# Designing a minibinder for a DUF4325 domain

The target is a DUF4325 domain-containing protein from the Terrabacteria group.

Target sequence: MSNNEIKINIYNEVGGSAAVSDTDGQKVFEKINKALKAGNSVLLDFVNIDMVISAFLNTAVGQLYKENYSVEFLRSNVKTTNMKKDDWDILATVLKRAKEYYQNPEYREKLDEALKEELDNG

Starting binder sequence: MFKVDLYNPEYPDIILDNRIASNSIDEIIEIVKELGDDARVRSVRGDDPDEAEELKLRLMEILGQ

The predicted pose of the binder on its target:
Amino acid sequence: MSNNEIKINIYNEVGGSAAVSDTDGQKVFEKINKALKAGNSVLLDFVNIDMVISAFLNTAVGQLYKENYSVEFLRSNVKTTNMKKDDWDILATVLKRAKEYYQNPEYREKLDEALKEELDNG
Amino acid sequence: MFKVDLYNPEYPDIILDNRIASNSIDEIIEIVKELGDDARVRSVRGDDPDEAEELKLRLMEILGQ
């Protein structure tokens, strides 16, 4: 199968060098999801991005685990480029948590119970 | 043009590989060294498959893979 690769320039989408808002994350997520549903692959380009936080990444890419895509499909069809080391480390943690949360209902229940216990006891 | 896909060995099943796309082998090596222990090579592609395979083996050696 031949598909086009859609490059999403994060700087252009967030309007600057800081990828820090849920609103911008949702905008990027919707572009990714639209491209995938059209049969294209996606390259997320972080050139000129100086700051990334987990809230942005969870909204932009973590939400993909809520969609009906396999992990292999996402790995083959969504890639990043020009990410700084620290930002890539944040991304790895965000995606690990998102995968565990959305694709393991038993794990989600255990996390919800643990959080409730912490709040009740503290 | 080379396209190098890297994964994080602590999280080998995460969905987003890090891609380096460059015509410069020196630039690719510099970026890979900066990532260090947080990166492993998944694939290298290029216009010449023999050059791509040679670069892959070289990057794997740099990363201790």
């Amino acid at each position: 199968m031949s598909n086009n690769e859609i490059k999403i320039n994060i700087y252009n989408e967030v309007g600057g060098s800081a990828a820090v808002s849920d609103t911008d994350g949702q905008k990027v997520f919707e572009k990714i999801n639209k491209a995938l549903k059209a049969g294209n692959s996606v390259l997320l380009d972080f050139v000129n991005i100086d700051m990334v936080i987990s809230a942005f990444l969870n909204t932009a890419v973590g939400q993909l685990y809520k969609e009906n895509y396999s992990v292999e499909f996402l790995r083959s069809n969504v890639k990043t480029t020009n990410m700084k080391k620290d930002d890539w480390d944040i991304l790895a943690t965000v995606l690990k948590r998102a995968k565990e949360y959305y694709q393991n209902p038993e794990y989600r229940e255990k996390l919800d119970e643990a959080l409730k216990e912490e709040l009740d006891n503290g | 043009m080379f396209k190098v896909d890297l994964y994080n060995p602590e999280y080998p099943d995460i969905i987003l590989d890090n891609r380096i796309a460059s015509n410069s082998i020196d630039e690719i090596i510099e970026i890979v060294k900066e990532l260090g222990d947080d990166a492993r090579v998944r694939s290298v592609r290029g216009d010449d498959p023999d050059e791509a395979e040679e670069l892959k083996l070289r990057l794997m050696e740099i990363l201790g893979q």

All structures and effects described here are computed from models of the interface, and none is measured.

## The binder's central loop and its flanks

Problem: What does L6Q+L16K do to the starting design?

Solution: The predicted effect is negative, and the complex can no longer be modelled reliably. Binder Leu16 originally nestles among the target's Val61, Val78, Thr80, Leu91 and Leu95, while strand residue Leu6 only grazes target Trp88. A charge probably suits that greasy site poorly, although either substitution could be responsible. The starting sequence remains the working design.

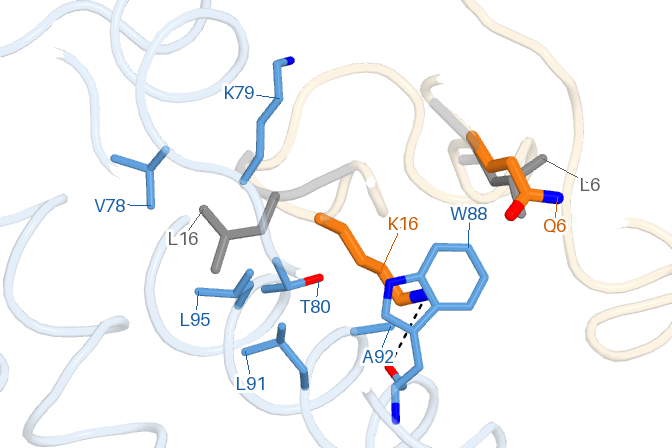
L16K and L6Q near target Val78, Trp88, Leu91 and Leu95, with old side chains gray, new ones orange and target residues blue. In every panel, a dashed line is a polar contact in that particular model; the text counts only contacts that most of the models share.

Problem: How does R19Y+A39I fare?

Solution: Predicted affinity is about the same, so neither is kept. On the binder's second strand, Tyr19 gives up arginine's salt bridge to target Glu5 but rests on target Leu43 and preserves the backbone hydrogen bonds to Thr80 and Thr81. Binder Ile39 reaches target Trp88 better than alanine does. Added packing may offset the lost charge pair.

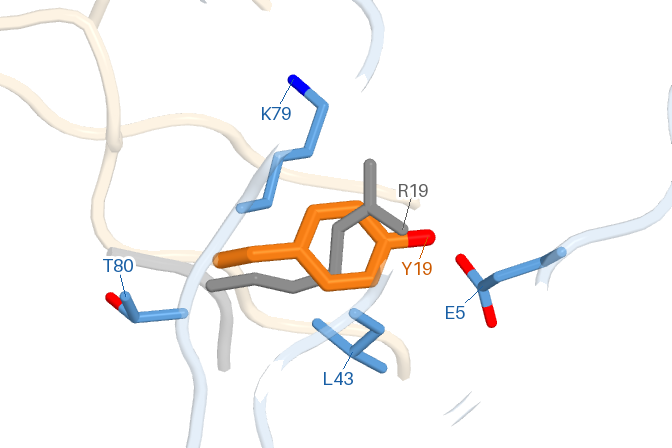
R19Y beside target Glu5, Leu43, Lys79 and Thr80.

Problem: What follows from L35D, in the binder's first helix?

Solution: No real change is predicted, and the candidate is set aside. Leucine lies against target Lys85, whereas aspartate hardly reaches it and forms no salt bridge. This packing appears dispensable.

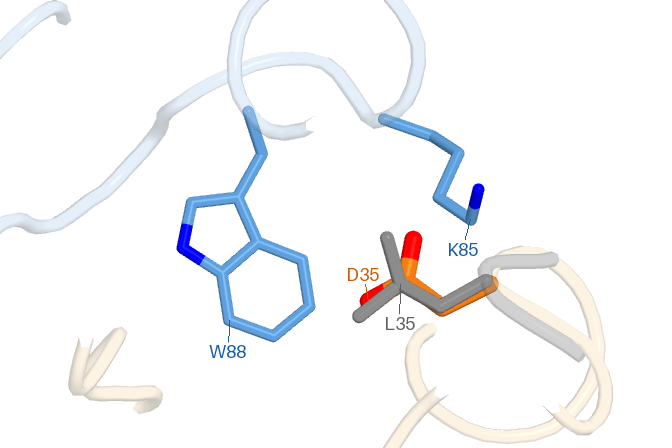
L35D near target Lys85 and Trp88.

Problem: What is the effect of I15F, in the central loop?

Solution: It is expected to enhance affinity. Binder Ile15 touches the target's Tyr65, Leu74 and Leu95. Phenylalanine keeps these and adds Val61, Leu64, Arg75 and Val78, suggesting that the ring fills this largely hydrophobic pocket more completely. The backbone of binder Pro12 also gains a hydrogen bond to target Arg75. I15F enters the working design.

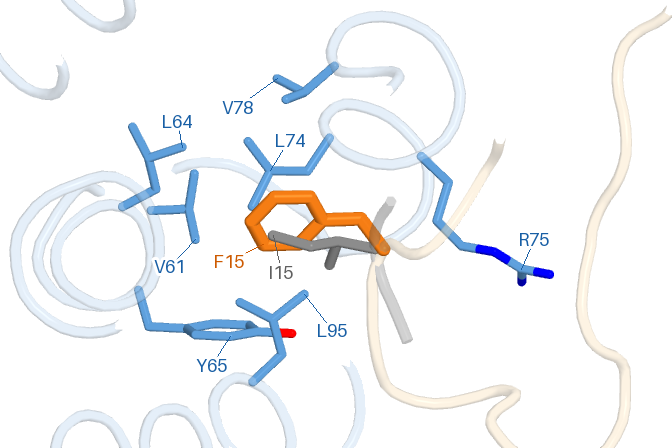
I15F among target Val61, Leu64, Tyr65, Leu74, Arg75, Val78 and Leu95.

## The strand pairing and the adjoining pocket

Problem: How does R19D+E34L compare with the working design?

Solution: It brings a predicted loss and is dropped. Binder Asp19 keeps the backbone bonds but loses the salt bridge to target Glu5. Since tyrosine is tolerated here, placing a negative charge near that glutamate may matter more than losing the bridge. Binder position 34 only brushes target Lys85 either way, though its share is not isolated.

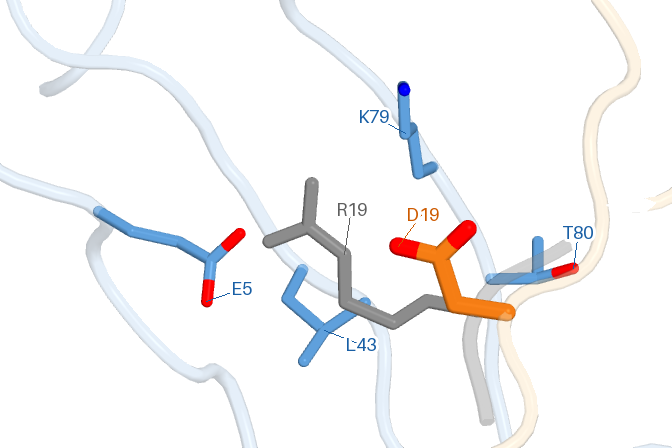
R19D beside target Glu5, Leu43, Lys79 and Thr80.

Problem: What happens with D5E+F15W?

Solution: The pair is expected to reduce affinity, and neither is kept. Binder Glu5 retains aspartate's salt bridge to target Lys79. Trp15 meets the same pocket residues as phenylalanine and adds a hydrogen bond to target Tyr65, but binder Leu16 loses its backbone bond to target Trp88. The larger ring may disturb the loop.

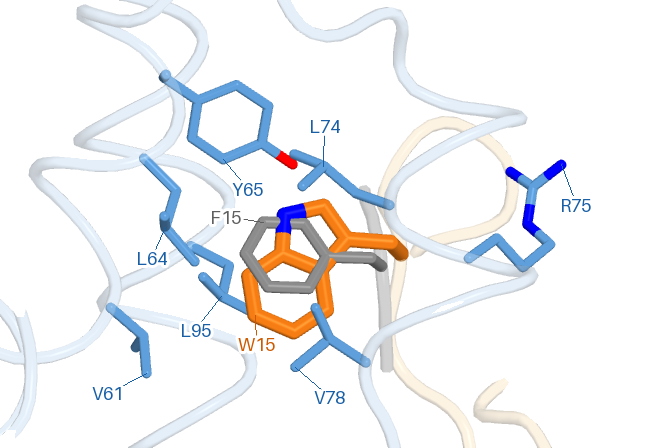
F15W among target Val61, Tyr65, Leu74, Val78 and Leu95.

Problem: Where does L16H+E34Q leave the design?

Solution: The predicted effect is neutral, so the working design stands. Binder Leu16 now lies against the target's Trp88, Leu91 and Ala92. Histidine loses Ala92 but keeps the other contacts, including the backbone bond to Trp88, so this site seems to accept a mostly uncharged ring. Binder Gln34, like glutamate, scarcely meets target Lys85.

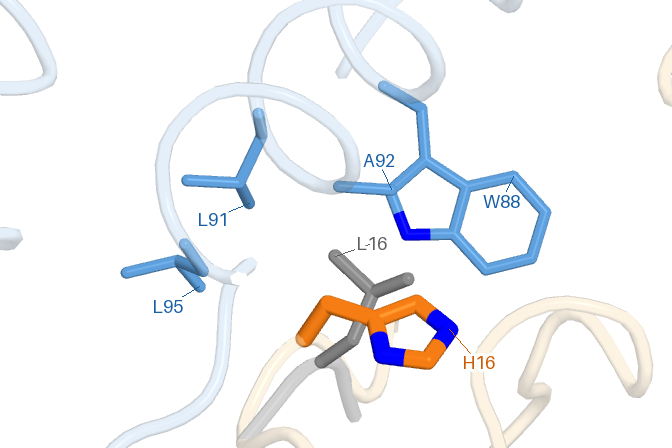
L16H near target Trp88, Leu91, Ala92 and Leu95.

Problem: What comes of F15W+R19H?

Solution: A loss is predicted, and Phe15 and Arg19 stay. Binder Trp15 bonds to target Tyr65 and reaches Val71, but binder Leu16 shifts away from target Trp88 and Ala92. His19 trades the salt bridge to target Glu5 for contact with Leu43. Both tryptophan candidates alter the loop, hinting that the ring is too large, though neither tests it alone.

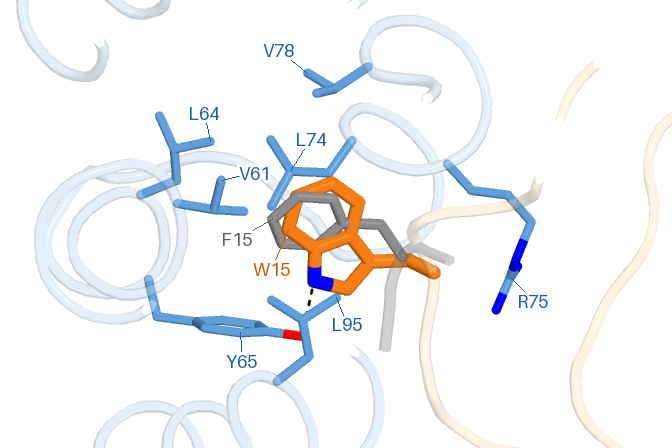
F15W among target Tyr65, Val71, Leu74, Val78 and Leu95.

Problem: How does the binder respond to Y7T+D17Y?

Solution: The predicted effect is negative, and both are discarded. Binder Tyr17 lies on target Arg75 and Lys79 and keeps the backbone pairing with Thr80. However, target Lys79 loses its salt bridges to both binder Asp17 and Asp5. Position 7 only skims target Trp88, but shrinking a strand tyrosine could affect the binder's fold.

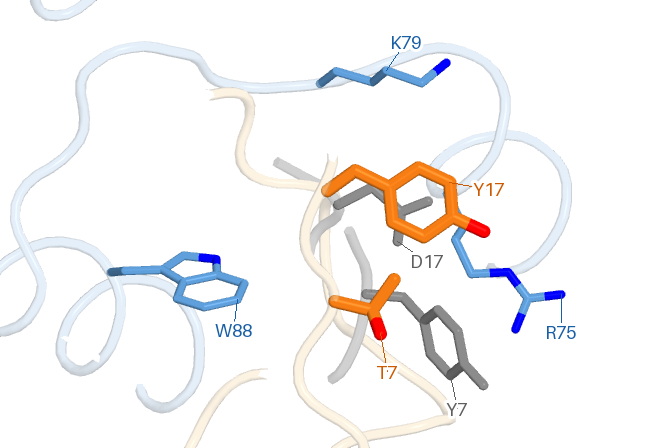
D17Y and Y7T near target Arg75, Lys79 and Trp88.

Problem: What does D17I+R42K do?

Solution: Affinity is expected to stay level, and nothing is carried forward. Binder Ile17 also exchanges the salt bridge to target Lys79 for packing on Arg75 and Lys79, so that bridge alone seems inessential. On the binder's third strand, Lys42 eases arginine's close approach to the like-charged target Arg75, which may compensate.

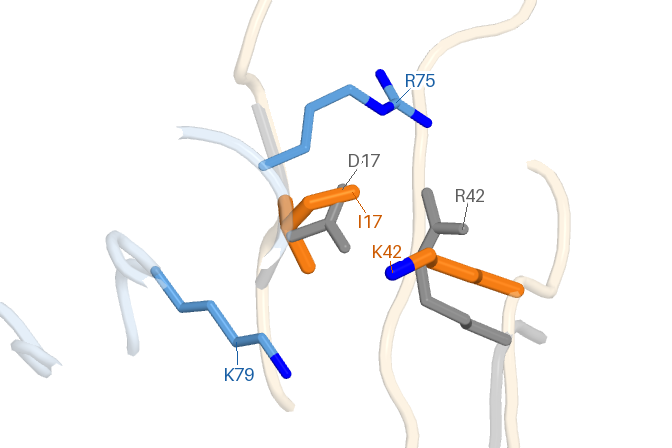
D17I and R42K beside target Arg75 and Lys79.

## Around the target's Trp88 and the rim

Problem: What is the result of N8L+N18Q?

Solution: This is a predicted gain, and both join the working design. Binder Leu8 settles against target Trp88, which asparagine hardly reaches. Binder Gln18 keeps its predecessor's contact with Trp88, adds target Met83 and hydrogen-bonds to the backbone of Asn82 and Met83. Better cover for the tryptophan and a longer polar reach could each contribute.

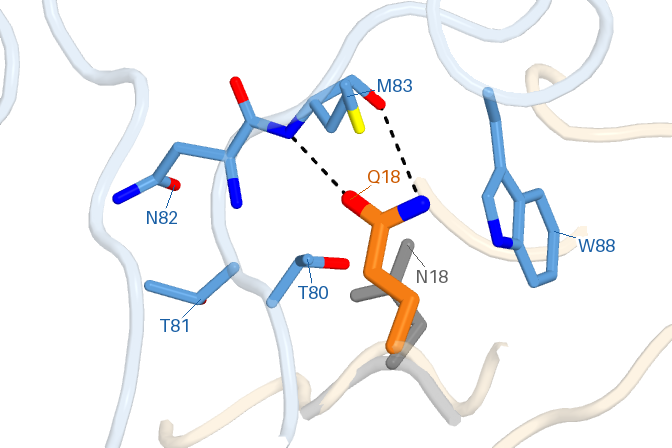
N18Q beside target Thr80, Thr81, Asn82, Met83 and Trp88.

Problem: How does I14E+I31R perform?

Solution: It makes little predicted difference and is not adopted. Binder position 14 swaps packing on target Ala92 and Leu95 for a hydrogen bond to Tyr65 and a salt bridge to Lys99. In the binder's helix, Arg31 bonds to target Thr81 and Asn82, where isoleucine has no steady contact. Polar gains may balance the lost packing.

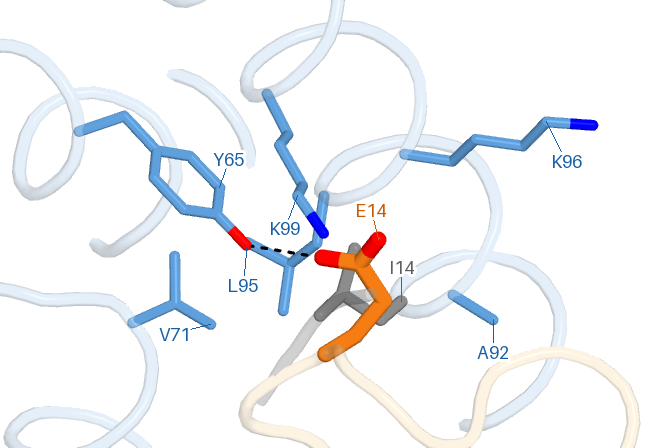
I14E near target Tyr65, Ala92, Leu95 and Lys99.

Problem: What does L8F do in the binder's loop?

Solution: It is expected to reduce affinity, so leucine stays. Leucine touches only target Trp88, while phenylalanine also meets Lys85, Asp89 and Ala92. A broader footprint need not fit better, and the ring may crowd this partly charged rim.

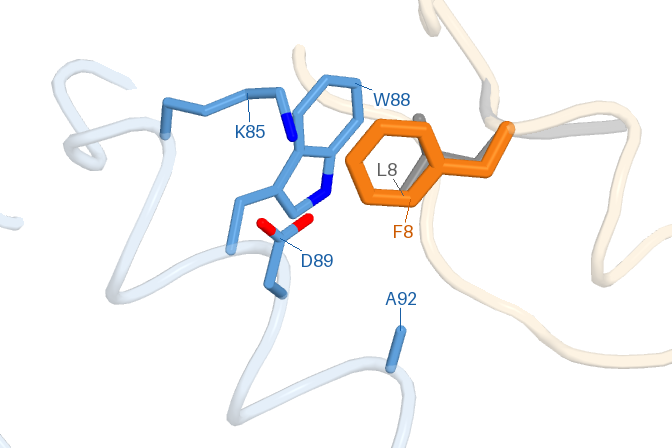
L8F beside target Lys85, Trp88, Asp89 and Ala92.

Problem: What is the consequence of R42Y?

Solution: The model predicts a loss, and arginine is retained. Binder Tyr42 still lies on target Arg75 and removes the like-charge pairing, while binder Asp17 gains a salt bridge to Arg75. These apparently helpful changes do not explain the outcome.

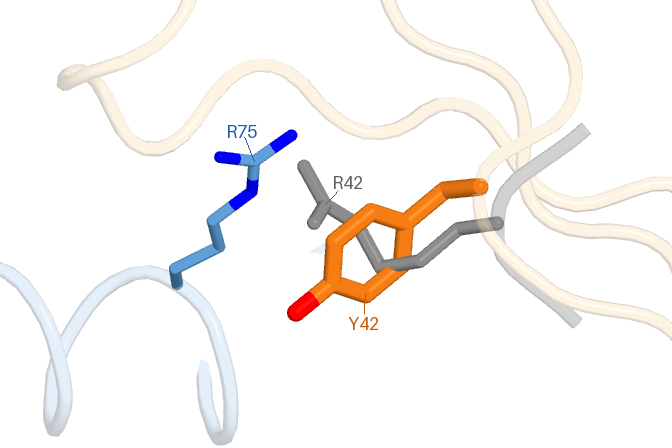
R42Y beside target Arg75.

Problem: What about I14E+R45T?

Solution: The predicted effect is negligible, leaving the working design unchanged. Binder Glu14 again replaces packing on target Ala92 and Leu95 with a hydrogen bond to Tyr65, apparently an even trade. Strand position 45 has no lasting target contact with either residue.

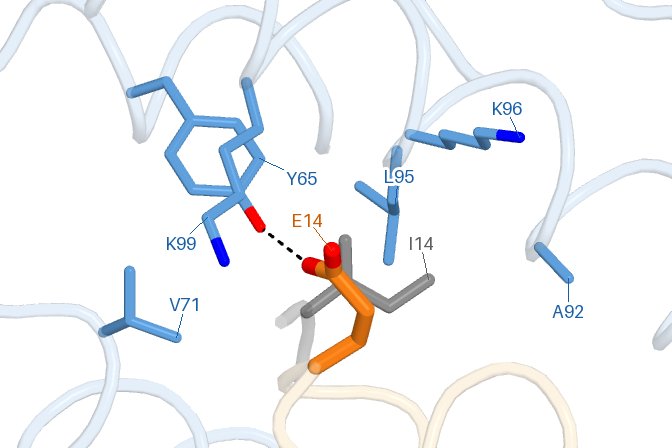
I14E near target Tyr65, Ala92 and Leu95.

## The binder's helix and loops

Problem: How does L6G+I31R turn out?

Solution: The predicted effect is positive, and both are carried forward. Binder Arg31 adds a hydrogen bond to target Asn82, and Arg19 gains contact with target Leu43. Gly6, like leucine, only grazes target Trp88. The new bond plausibly helps, but I31R with I14E is neutral, so arginine cannot take sole credit.

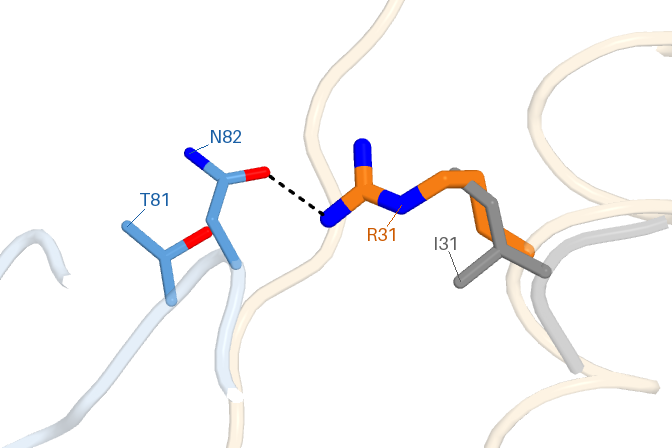
I31R near target Thr81 and Asn82.

Problem: What does I14E+L16A bring?

Solution: It gives a predicted loss and is set aside. Binder Glu14 leaves target Ala92 but touches Leu95 and Lys96 and bonds to Tyr65 and Lys99. Ala16 keeps its backbone bond to target Trp88 but no longer packs against it. Because earlier Glu14 candidates are neutral, the smaller side chain at 16 is the likelier cause.

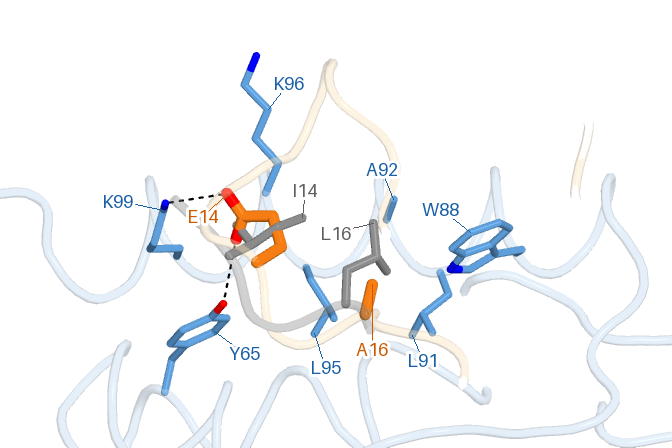
I14E and L16A near target Tyr65, Trp88, Leu91, Ala92, Leu95 and Lys99.

Problem: What does L8F do now that Gly6 and Arg31 are present?

Solution: A large loss is predicted, and Leu8 remains. The ring touches target Lys85 as well as Trp88. Meanwhile binder Leu16 moves off target Trp88 and Ala92, and Gln18 loses its bond to target Asn82. Extra bulk seems to unsettle neighbouring contacts.

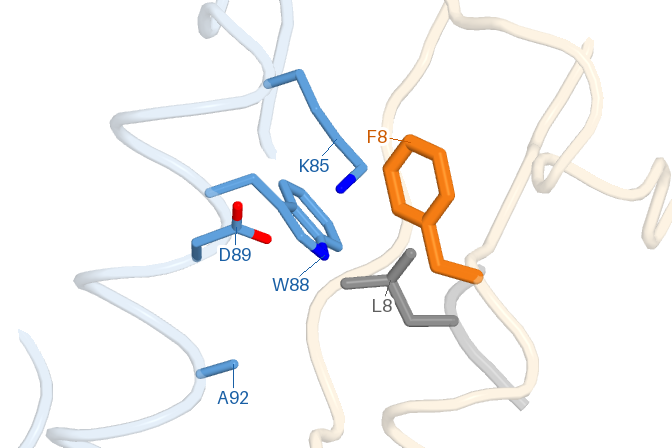
L8F near target Lys85, Trp88, Asp89 and Ala92.

Problem: What is the outcome of I14E+A39T?

Solution: It is expected to reduce affinity sharply, and neither is kept. Binder Glu14 exchanges target Ala92 for Lys96 and still touches Leu95, but forms no polar bonds this time. Thr39 contacts target Trp88 as alanine does. An unpaired charge or a hydroxyl beside the tryptophan may be costly, though the contacts hardly explain so large a drop.

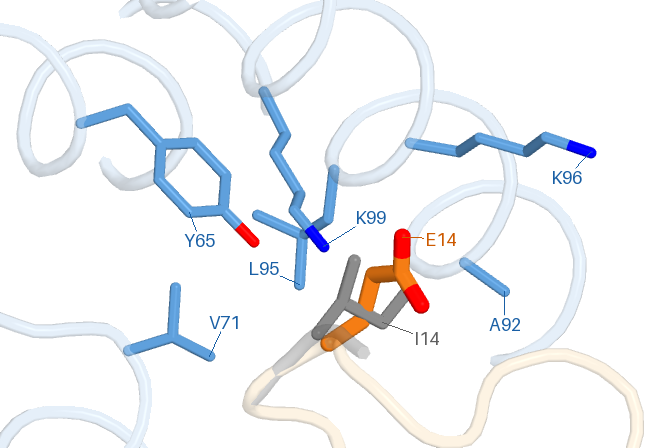
I14E near target Ala92, Leu95, Lys96 and Lys99.

## What this target wants

The best design carries L6G+N8L+I15F+N18Q+I31R. It is predicted to bind far better than the start, with a confidently modelled interface.

Final binder sequence: MFKVDGYLPEYPDIFLDQRIASNSIDEIIERVKELGDDARVRSVRGDDPDEAEELKLRLMEILGQ

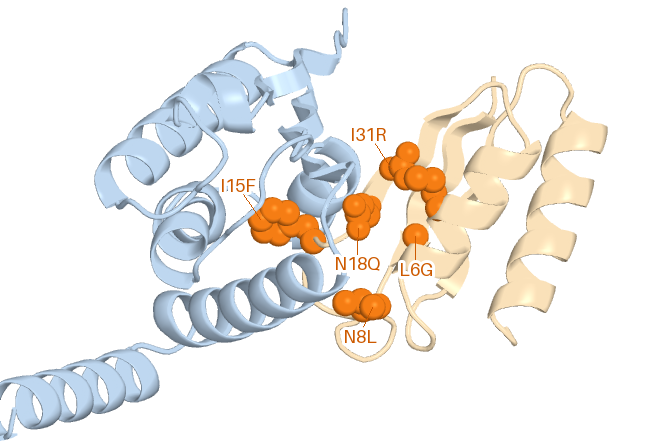
The final complex, with the target pale blue, the binder pale orange and side chains that differ from the start as orange spheres.

The predictions favor phenylalanine at binder position 15, filling the target pocket lined by Val61, Leu64, Tyr65, Leu74, Val78 and Leu95. This is the only gain traced to a single substitution. Around target Trp88, they favor medium-sized hydrophobic side chains at binder positions 8 and 16, with a small nonpolar one at 39.

Binder residues 17 and 19 pair through their backbones with target Thr80, and their side chains allow some variety. The favored design keeps Asp5 and Asp17 facing target Lys79, and Arg19 facing target Glu5. Long polar side chains, Gln18 and Arg31, reach the target's Asn82 loop, although each arrives with a partner substitution.

The predictions argue most directly against phenylalanine at binder position 8 and tyrosine at 42. Paired substitutions also suggest avoiding tryptophan at 15, lysine or alanine at 16, tyrosine at 17, aspartate at 19 and threonine at 39. No candidate with glutamate at 14 shows a predicted gain, so isoleucine remains the favored choice there.